# Swapping side chains on a nanobody against a nuclease domain

The target is a Phage-Barnase-EndoU-ColicinE5/D-RelE like nuclease 2 domain-containing protein from Saganbacteria.

Target sequence: MVKHYKTVFGEKIYLTDDNWRHVVERHPEVETYLSKIEEVLKLPDFVKLSRRDSSVHLYYKFYHEVYKGKYILVVVNNSKKYISTIFITDKIKLGETIWIKK

Starting nanobody, numbered sequentially along the chain: QVQLQESGGGLEQPGGSLRLSCATSGVIGDINDMGWYRQAPGKQRELVATFDVADFIKYADFVEGRFTISRDNAKNTVYLQMNGLRPEDTAVYYCHAFIFPFSTGRFRDYWGQGTQVTVSS

The predicted pose of the binder on its target:
């Protein structure tokens, strides 16, 4: 099965079951937050470009209920329109901010 | 179609160091992440360190700050600097890449052949 999401920019991004299983293998802590991905992509707090690869977009949204307050970060390959990985983090990467919630 | 070539394994004393390298050739798509796994005799393969497209790094707990993963994007090469080696680090170390090939629309795992690391007891 393939899930599709629409971003704050109006772009369609997808997540395959194979990639989701890979993400959970690497980051087991995200398994219960699959339902949050849609909100992070559509209503992020801010979106940054990766400093290393500007085709990679970093969507951040803060959640008070996630480990007593952390970001869910959805990493998107914007050139190929897929979710690369998902993290729970309190660290924000440096990089150009291309969108911010007002 | 995608080849991962590990090098740098060998025999070391406890407390010693090794640097593993993994070069990627024949890549026909986006590399999502690369990393290192290891497998000791009679054990399951386990993650050592991984490095994703956004430069987030994850280490297994047993690494305990002794190993460092890095990459050279110009050479499509990932490194594992191993310091403070212990006999329990003895294993075959495998390079791994998770790649989205242009032709298929599905992620695929690629594995190297492995390089032996042996730490004397």
């Amino acid at each position: 099965m393939v899930k599709h999401y629409k971003t704050v920019f109006g772009e369609k991004i997808y997540l395959t079951d194979d990639n989701w299983r890979h993400v959970v293998e690497r980051h087991p802590e995200v398994e219960t937050y699959l339902s949050k991905i849609e909100e992070v992509l559509k209503l992020p707090d801010f979106v940054k470009l990766s400093r290393r690869d500007s085709s990679v977009h970093l969507y951040y949204k803060f959640y008070h209920e996630v480990y007593k307050g952390k970001y869910i970060l959805v990493v998107v390959n914007n050139s190929k329109k897929y979710i690369s990985t998902i993290f729970i983090t309190d660290k924000i990467k440096l990089g150009e901010t291309i969108w911010i919630k007002k | 179609q995608v080849q991962l070539q590990e090098s740098g394994g060998g025999l070391e004393q406890p407390g010693g160091s090794l640097r593993l390298s993994c070069a990627t050739s024949g890549v026909i798509g986006d590399i999502n992440d690369m990393g290192w796994y290891r497998q000791a005799p009679g054990k399951q393969r386990e993650l050592v360190a991984t490095f994703d497209v956004a430069d987030f790094i994850k280490y297994a707990d047993f690494v305990e700050g002794r190993f460092t993963i890095s990459r050279d994007n110009a050479k499509n090469t990932v490194y594992l600097q191993m310091n403070g080696l212990r006999p329990e680090d003895t294993a075959v170390y495998y390079c791994h890449a998770f790649i989205f090939p242009f032709s298929t629309g599905r992620f695929r795992d690629y594995w190297g052949q492995g390089t032996q690391v042996t730490v004397s007891s």

All structures and binding outcomes here are computed predictions, and none has been measured.

## Design 1: F56D/K58Q

In the binder's CDR2, Phe56 rests against the target's Leu73, Phe87 and Lys93, while Lys58 hydrogen-bonds to the target's Arg26 backbone. Does this variant retain, exceed or fall short of the starting design's predicted binding?

Result: It falls short.

Gln58 keeps the backbone bond, but Asp56 reaches only Phe87. A small, charged side chain probably suits this greasy patch poorly. The starting design remains the baseline.

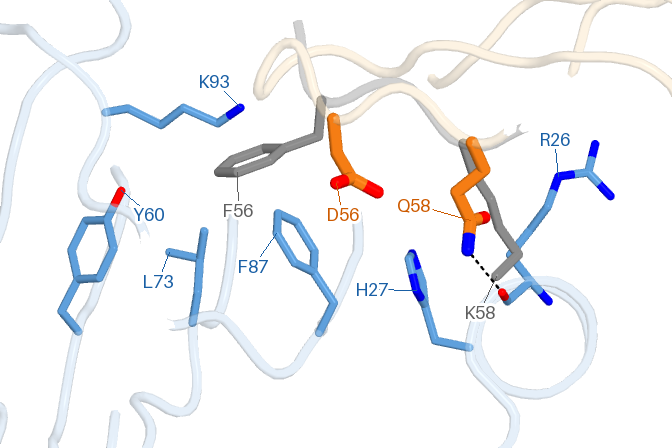
F56D/K58Q near target Arg26, Leu73, Phe87 and Lys93, with old side chains gray, new ones orange and target residues blue. In every panel, a dashed line is a polar contact in that particular model; the text goes by what most predictions agree on, which may be fewer bonds.

## Design 2: D52N/F98Y

Binder Asp52 grazes target Arg52, Thr85 and Phe87, and Phe98 in CDR3 lies against target Asn19 and His22. Is predicted binding lower or higher after these swaps?

Result: Higher, and this becomes the baseline.

Asn52 settles against Thr85, Tyr98 stays on His22, and binder Asp30 gains bonds to target Lys80 and Tyr82. Shedding a charge beside Phe87 may help, but neither swap is tested alone.

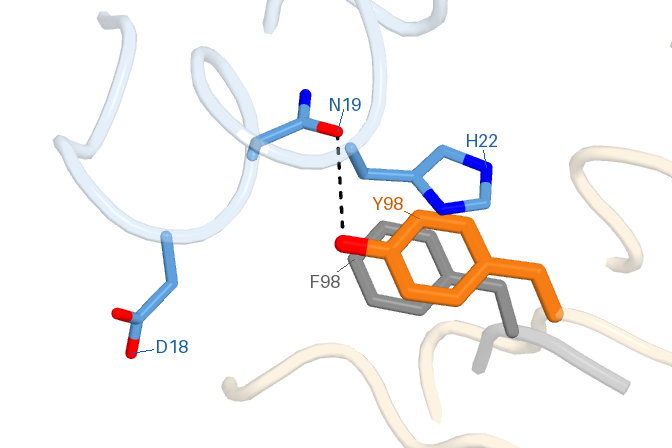
F98Y beside target Asp18, Asn19 and His22.

## Design 3: N32R/D55Y

Asn32 in CDR1 hydrogen-bonds to the target's Ser84 backbone. Asp55 in CDR2 forms a salt bridge with target Arg52 and a backbone bond to Lys93. Does N32R/D55Y weaken the modelled interaction?

Result: Yes, severely.

No reliable bound structure emerges. Arginine may crowd the site, and tyrosine cannot replace the charge pairing.

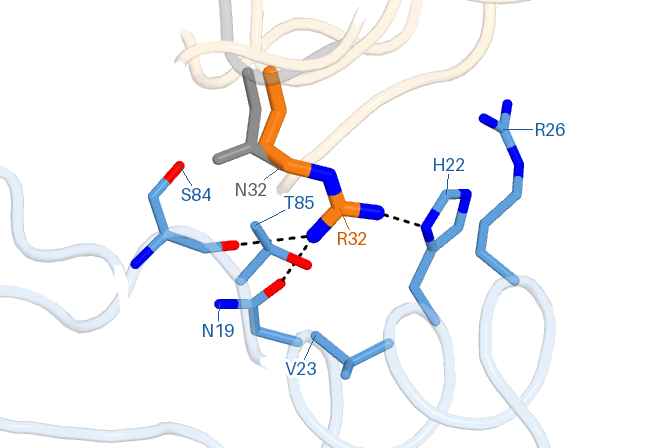
N32R near target His22, Arg26, Ser84 and Thr85.

## Design 4: D55P/F100I/F107I

Binder Asp55 pairs with target Arg52. In CDR3, Phe100 leans on target Lys80 and Tyr82, and Phe107 on Asn19 and Tyr82. Does the variant match, beat or trail the baseline's predicted binding?

Result: It trails far behind.

The model cannot place this binder with confidence. Losing a negative charge, losing two flat rings or constraining the backbone with proline could each contribute.

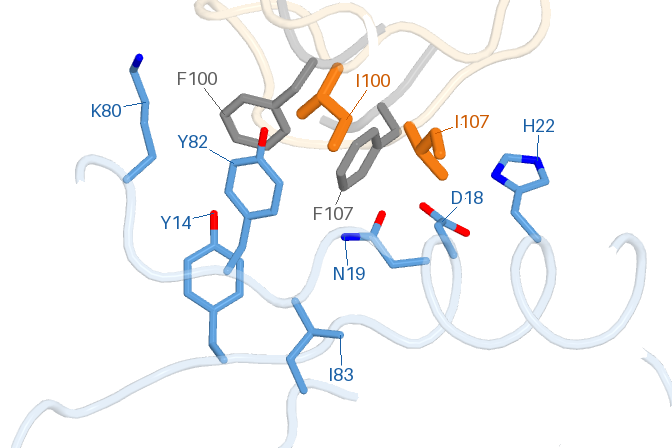
F100I and F107I near target Asn19, Lys80 and Tyr82.

## Design 5: D33A/T104S/D109S

Asp33 in CDR1 hydrogen-bonds to target His22 and forms a salt bridge with Arg26. CDR3's Thr104 and Asp109 make no lasting contact. Is predicted binding lower or higher?

Result: Much lower.

Ala33 merely brushes Arg26, whose hydrogen bond to framework Tyr37 also disappears. Both serines stay clear of the target, so the missing carboxylate at 33 is the likeliest cause.

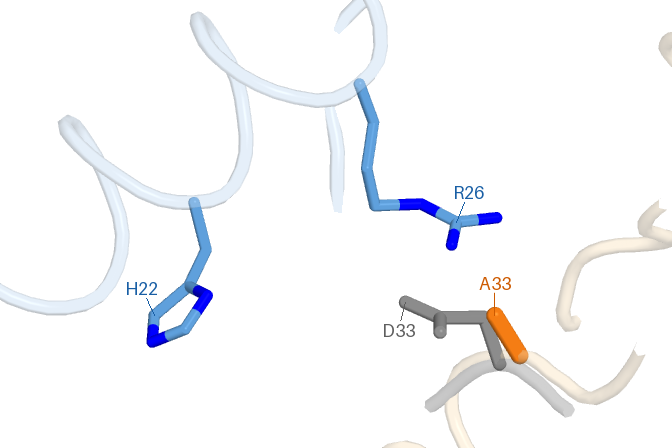
D33A beside target His22 and Arg26.

## Design 6: P101L/F102D/R106K

All three sit in CDR3, where Phe102 skims target Lys80 and neither Pro101 nor Arg106 holds a contact. Do these swaps weaken the predicted interaction?

Result: No, it tightens greatly, making this the new baseline.

Asp102 forms a salt bridge with Lys80, a plausible source of the gain. Leu101 and Lys106 stay off the target, though removing proline could also let the loop sit differently.

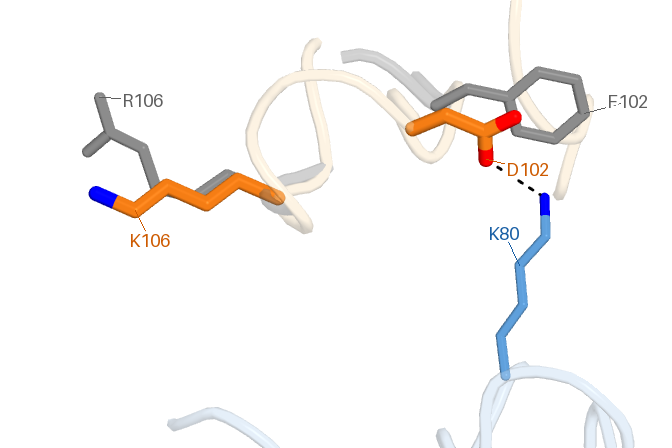
F102D and R106K, with target Lys80.

## Design 7: D33T/F56Y/F100Q

Binder Asp33 holds target His22 and Arg26. Phe56 covers target Leu73, Phe87, Thr89 and Lys93, and Phe100 meets Lys80 and Tyr82. Is the baseline's predicted binding retained, exceeded or missed?

Result: Missed by a wide margin.

Tyr56 adds hydrogen bonds to target Tyr60 and the Lys91 backbone, and Gln100 bonds to Tyr82. However, Thr33 loses both polar links. The new bonds apparently cannot offset losing the charge at 33, the ring at 100, or both.

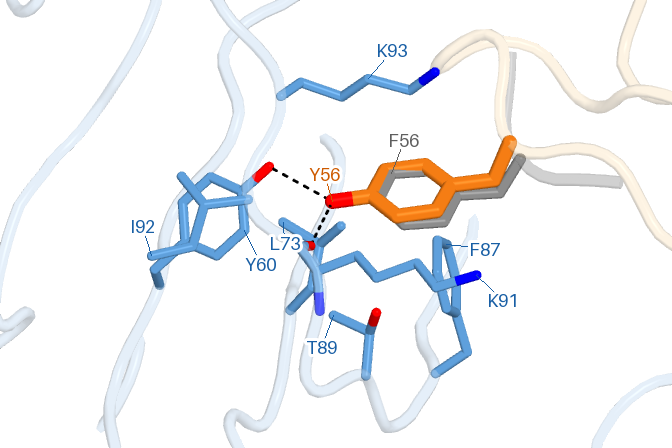
F56Y among target Tyr60, Leu73, Phe87, Lys91 and Lys93.

## Design 8: K58E/T104S/D109S

Binder Lys58 bonds to the target's Arg26 backbone, Asp109 just reaches target His22, and Thr104 has no regular partner. Is predicted binding lower or higher?

Result: Neither; it is essentially the same, and the baseline stays.

Glu58 bonds to target His27 instead, and neither serine engages. Their apparent harmlessness here strengthens the case against D33A in Design 5.

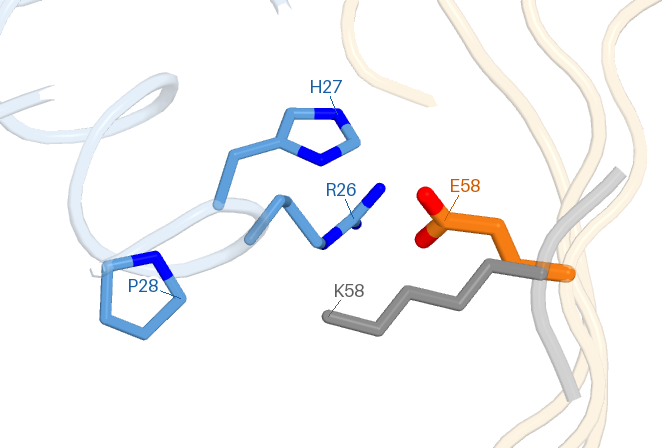
K58E near target Arg26, His27 and Pro28.

## Design 9: D33N/V53Y/F56L

Binder Asp33 links target His22 and Arg26, Val53 in CDR2 touches target Val56, and Phe56 fills the patch around target Leu73 and Phe87. Does this trio weaken the modelled interaction?

Result: Yes, sharply.

Tyr53 gains a hydrogen bond to the target's Asp53, but Leu56 loses Leu73 and Thr89. Asn33 only rests against Arg26, suggesting that aspartate's shape without its charge is not enough.

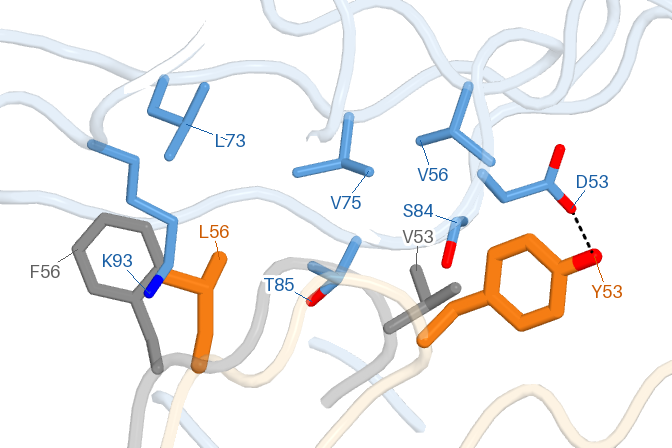
V53Y and F56L near target Asp53, Val56, Leu73 and Lys93.

## Design 10: K58E/R108K

Binder Lys58 bonds to the target's Arg26 backbone, while Arg108 in CDR3 has no consistent contact. Does the variant keep, exceed or fall below the baseline's predicted binding?

Result: It keeps it, without displacing the baseline.

Glu58 only grazes Arg26 and His27, and Lys108 stays free. The backbone bond looks dispensable.

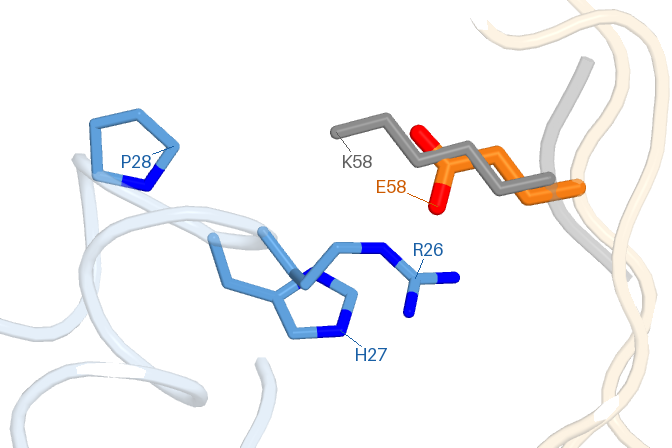
K58E beside target Arg26, His27 and Pro28.

## Design 11: G29R/F107M

Gly29 in CDR1 lies at the edge of target Lys80, and binder Phe107 presses on target Asn19 and Tyr82. Is predicted binding lower or higher?

Result: Far lower.

Arg29 finds no partner, Met107 hardly reaches Tyr82, and the salt bridge from binder Asp102 to Lys80 disappears. Either the lost ring or a new positive charge near Lys80 could be responsible.

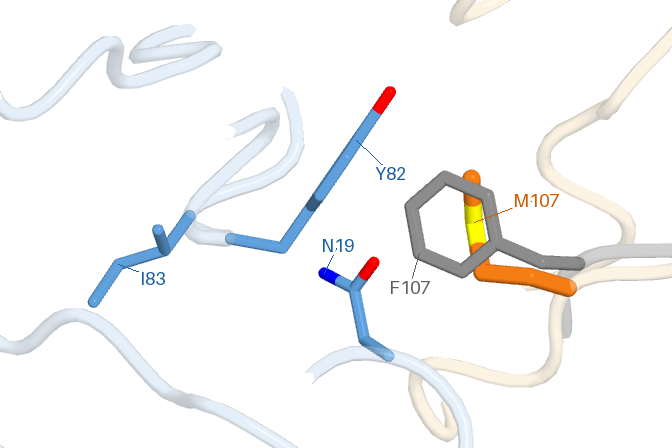
F107M near target Asn19, Tyr82 and Ile83.

## Design 12: G29Y/Y98F/G105L

Binder Gly29 and Gly105 lightly touch target Lys80 and Tyr14, respectively. Tyr98 hydrogen-bonds to target Asn19 and rests on His22. Do these swaps weaken the predicted interaction?

Result: Yes, they weaken it.

Phe98 touches both partners but lacks the hydrogen bond, while Tyr29 and Leu105 add little. That bond also vanishes in Design 8 at no clear cost, so replacing the flexible glycines may matter too.

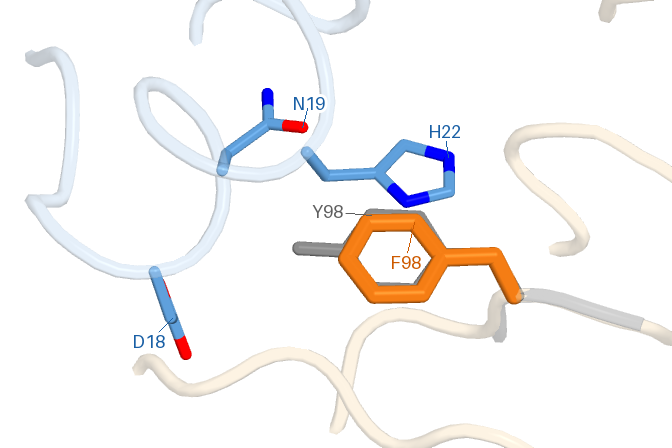
Y98F near target Asp18, Asn19 and His22.

## Design 13: D30S/F56I/Y98T

Asp30 in CDR1 forms a salt bridge with target Lys80 and bonds to Tyr82. Binder Phe56 spans the patch around target Phe87, and Tyr98 meets Asn19 and His22. Does predicted binding match, surpass or fall short of the baseline?

Result: It falls far short.

Ser30 keeps only a hydrogen bond to Lys80, Ile56 touches only Phe87, and Thr98 trades Asn19 for target Arg26. The smaller side chains probably sacrifice both charge pairing and packing.

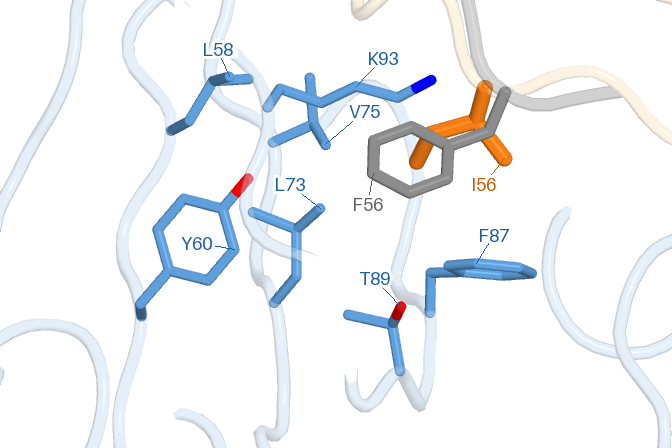
F56I near target Leu73, Phe87, Thr89 and Lys93.

## Design 14: I28S/K58E

Ile28 in CDR1 makes no sustained contact, and binder Lys58 bonds to the target's Arg26 backbone. Is predicted binding lower or higher?

Result: Neither; it is about level, so the baseline stands.

Ser28 stays off the target and Glu58 brushes His27. Both positions seem peripheral.

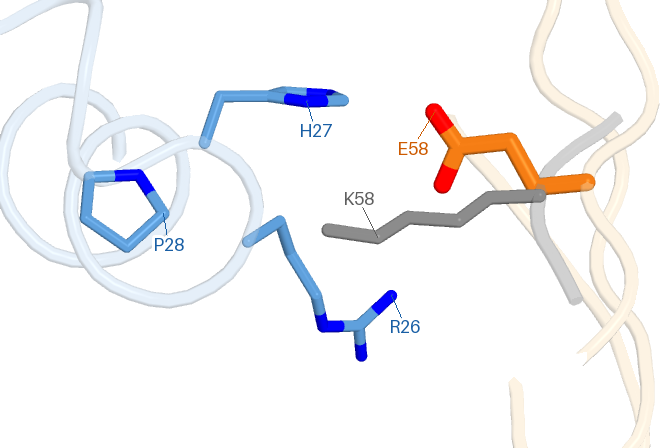
K58E with target Arg26, His27 and Pro28.

## Design 15: D33R/Y98F/D102G

Binder Asp33 and Asp102 pair with target Arg26 and Lys80, respectively, while Tyr98 bonds to target Asn19. Does this combination weaken the modelled interaction?

Result: Yes, substantially.

Arg33 puts a positive charge beside Arg26, Gly102 loses Lys80, and Phe98 cannot hydrogen-bond through its side chain. Repulsion and the missing salt bridges probably account for much of the drop.

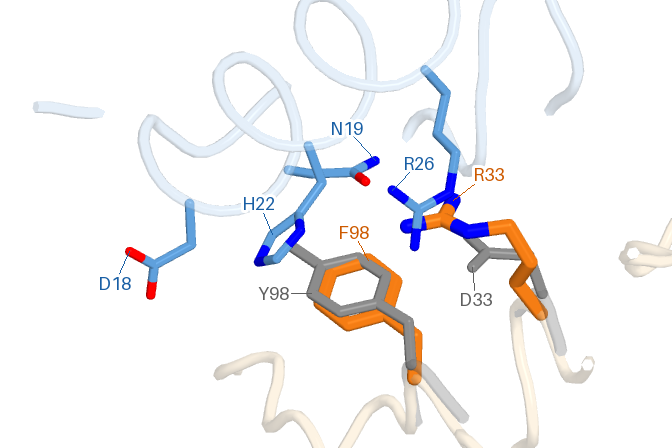
D33R and Y98F near target Asn19, His22 and Arg26.

## Design 16: N52D/Y98F/L101P

These swaps restore starting residues. Binder Asn52 skims target Thr85 and Phe87, Tyr98 engages Asn19 and His22, and Leu101 has no stable contact. Does the variant retain, exceed or fall short of the baseline's predicted binding?

Result: It falls a long way short.

Asp52 rests on Thr85, Phe98 loses Asn19, and Pro101 grazes target Lys80, which binder Phe100 no longer packs against. Proline may reshape CDR3, though the contacts don't single out a cause. Keeping Asp102 is evidently not enough.

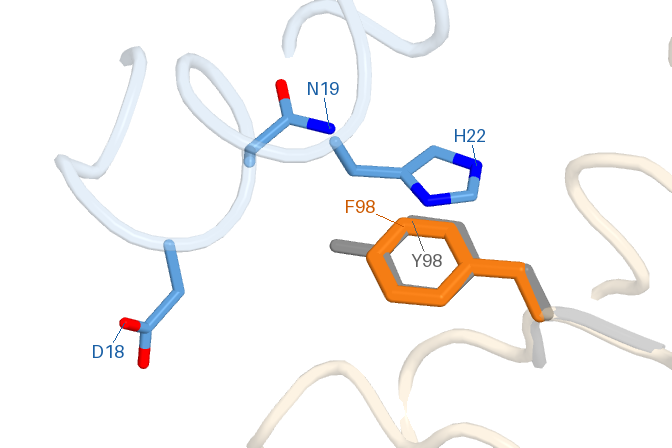
Y98F beside target Asp18, Asn19 and His22.

## What this target wants from a binder

Design 6 is the best overall, carrying D52N/F98Y/P101L/F102D/R106K, with predicted binding far better than the starting design's.

Final sequence: QVQLQESGGGLEQPGGSLRLSCATSGVIGDINDMGWYRQAPGKQRELVATFNVADFIKYADFVEGRFTISRDNAKNTVYLQMNGLRPEDTAVYYCHAYIFLDSTGKFRDYWGQGTQVTVSS

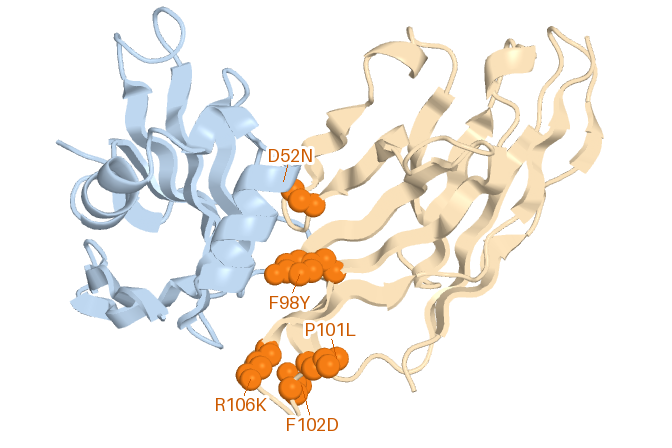
The final complex, with the target pale blue, the binder pale orange and side chains that differ from the start as orange spheres.

The predictions favor negative charges facing the target's basic residues: binder Asp33 at Arg26, Asp55 at Arg52, and Asp30 and Asp102 at Lys80. Every design that replaces Asp33 fares far worse.

They also favor aromatic rings: binder Phe56 on the target's Leu73 and Phe87, Tyr98 by Asn19 and His22, and Phe100 and Phe107 around Tyr82. Compact Asn32 bonds to target Ser84, and binder Asn52 and Leu101 appear worth keeping despite little direct contact. Binder positions 28, 58, 104, 108 and 109 tolerate the swaps in the designs that hold level.

The predictions argue against removing those acids, shrinking those rings, placing positive charge near target Arg26 or Lys80, and replacing the binder's Gly29 with a bulky residue. Because every design combines swaps, each single-residue preference remains an inference.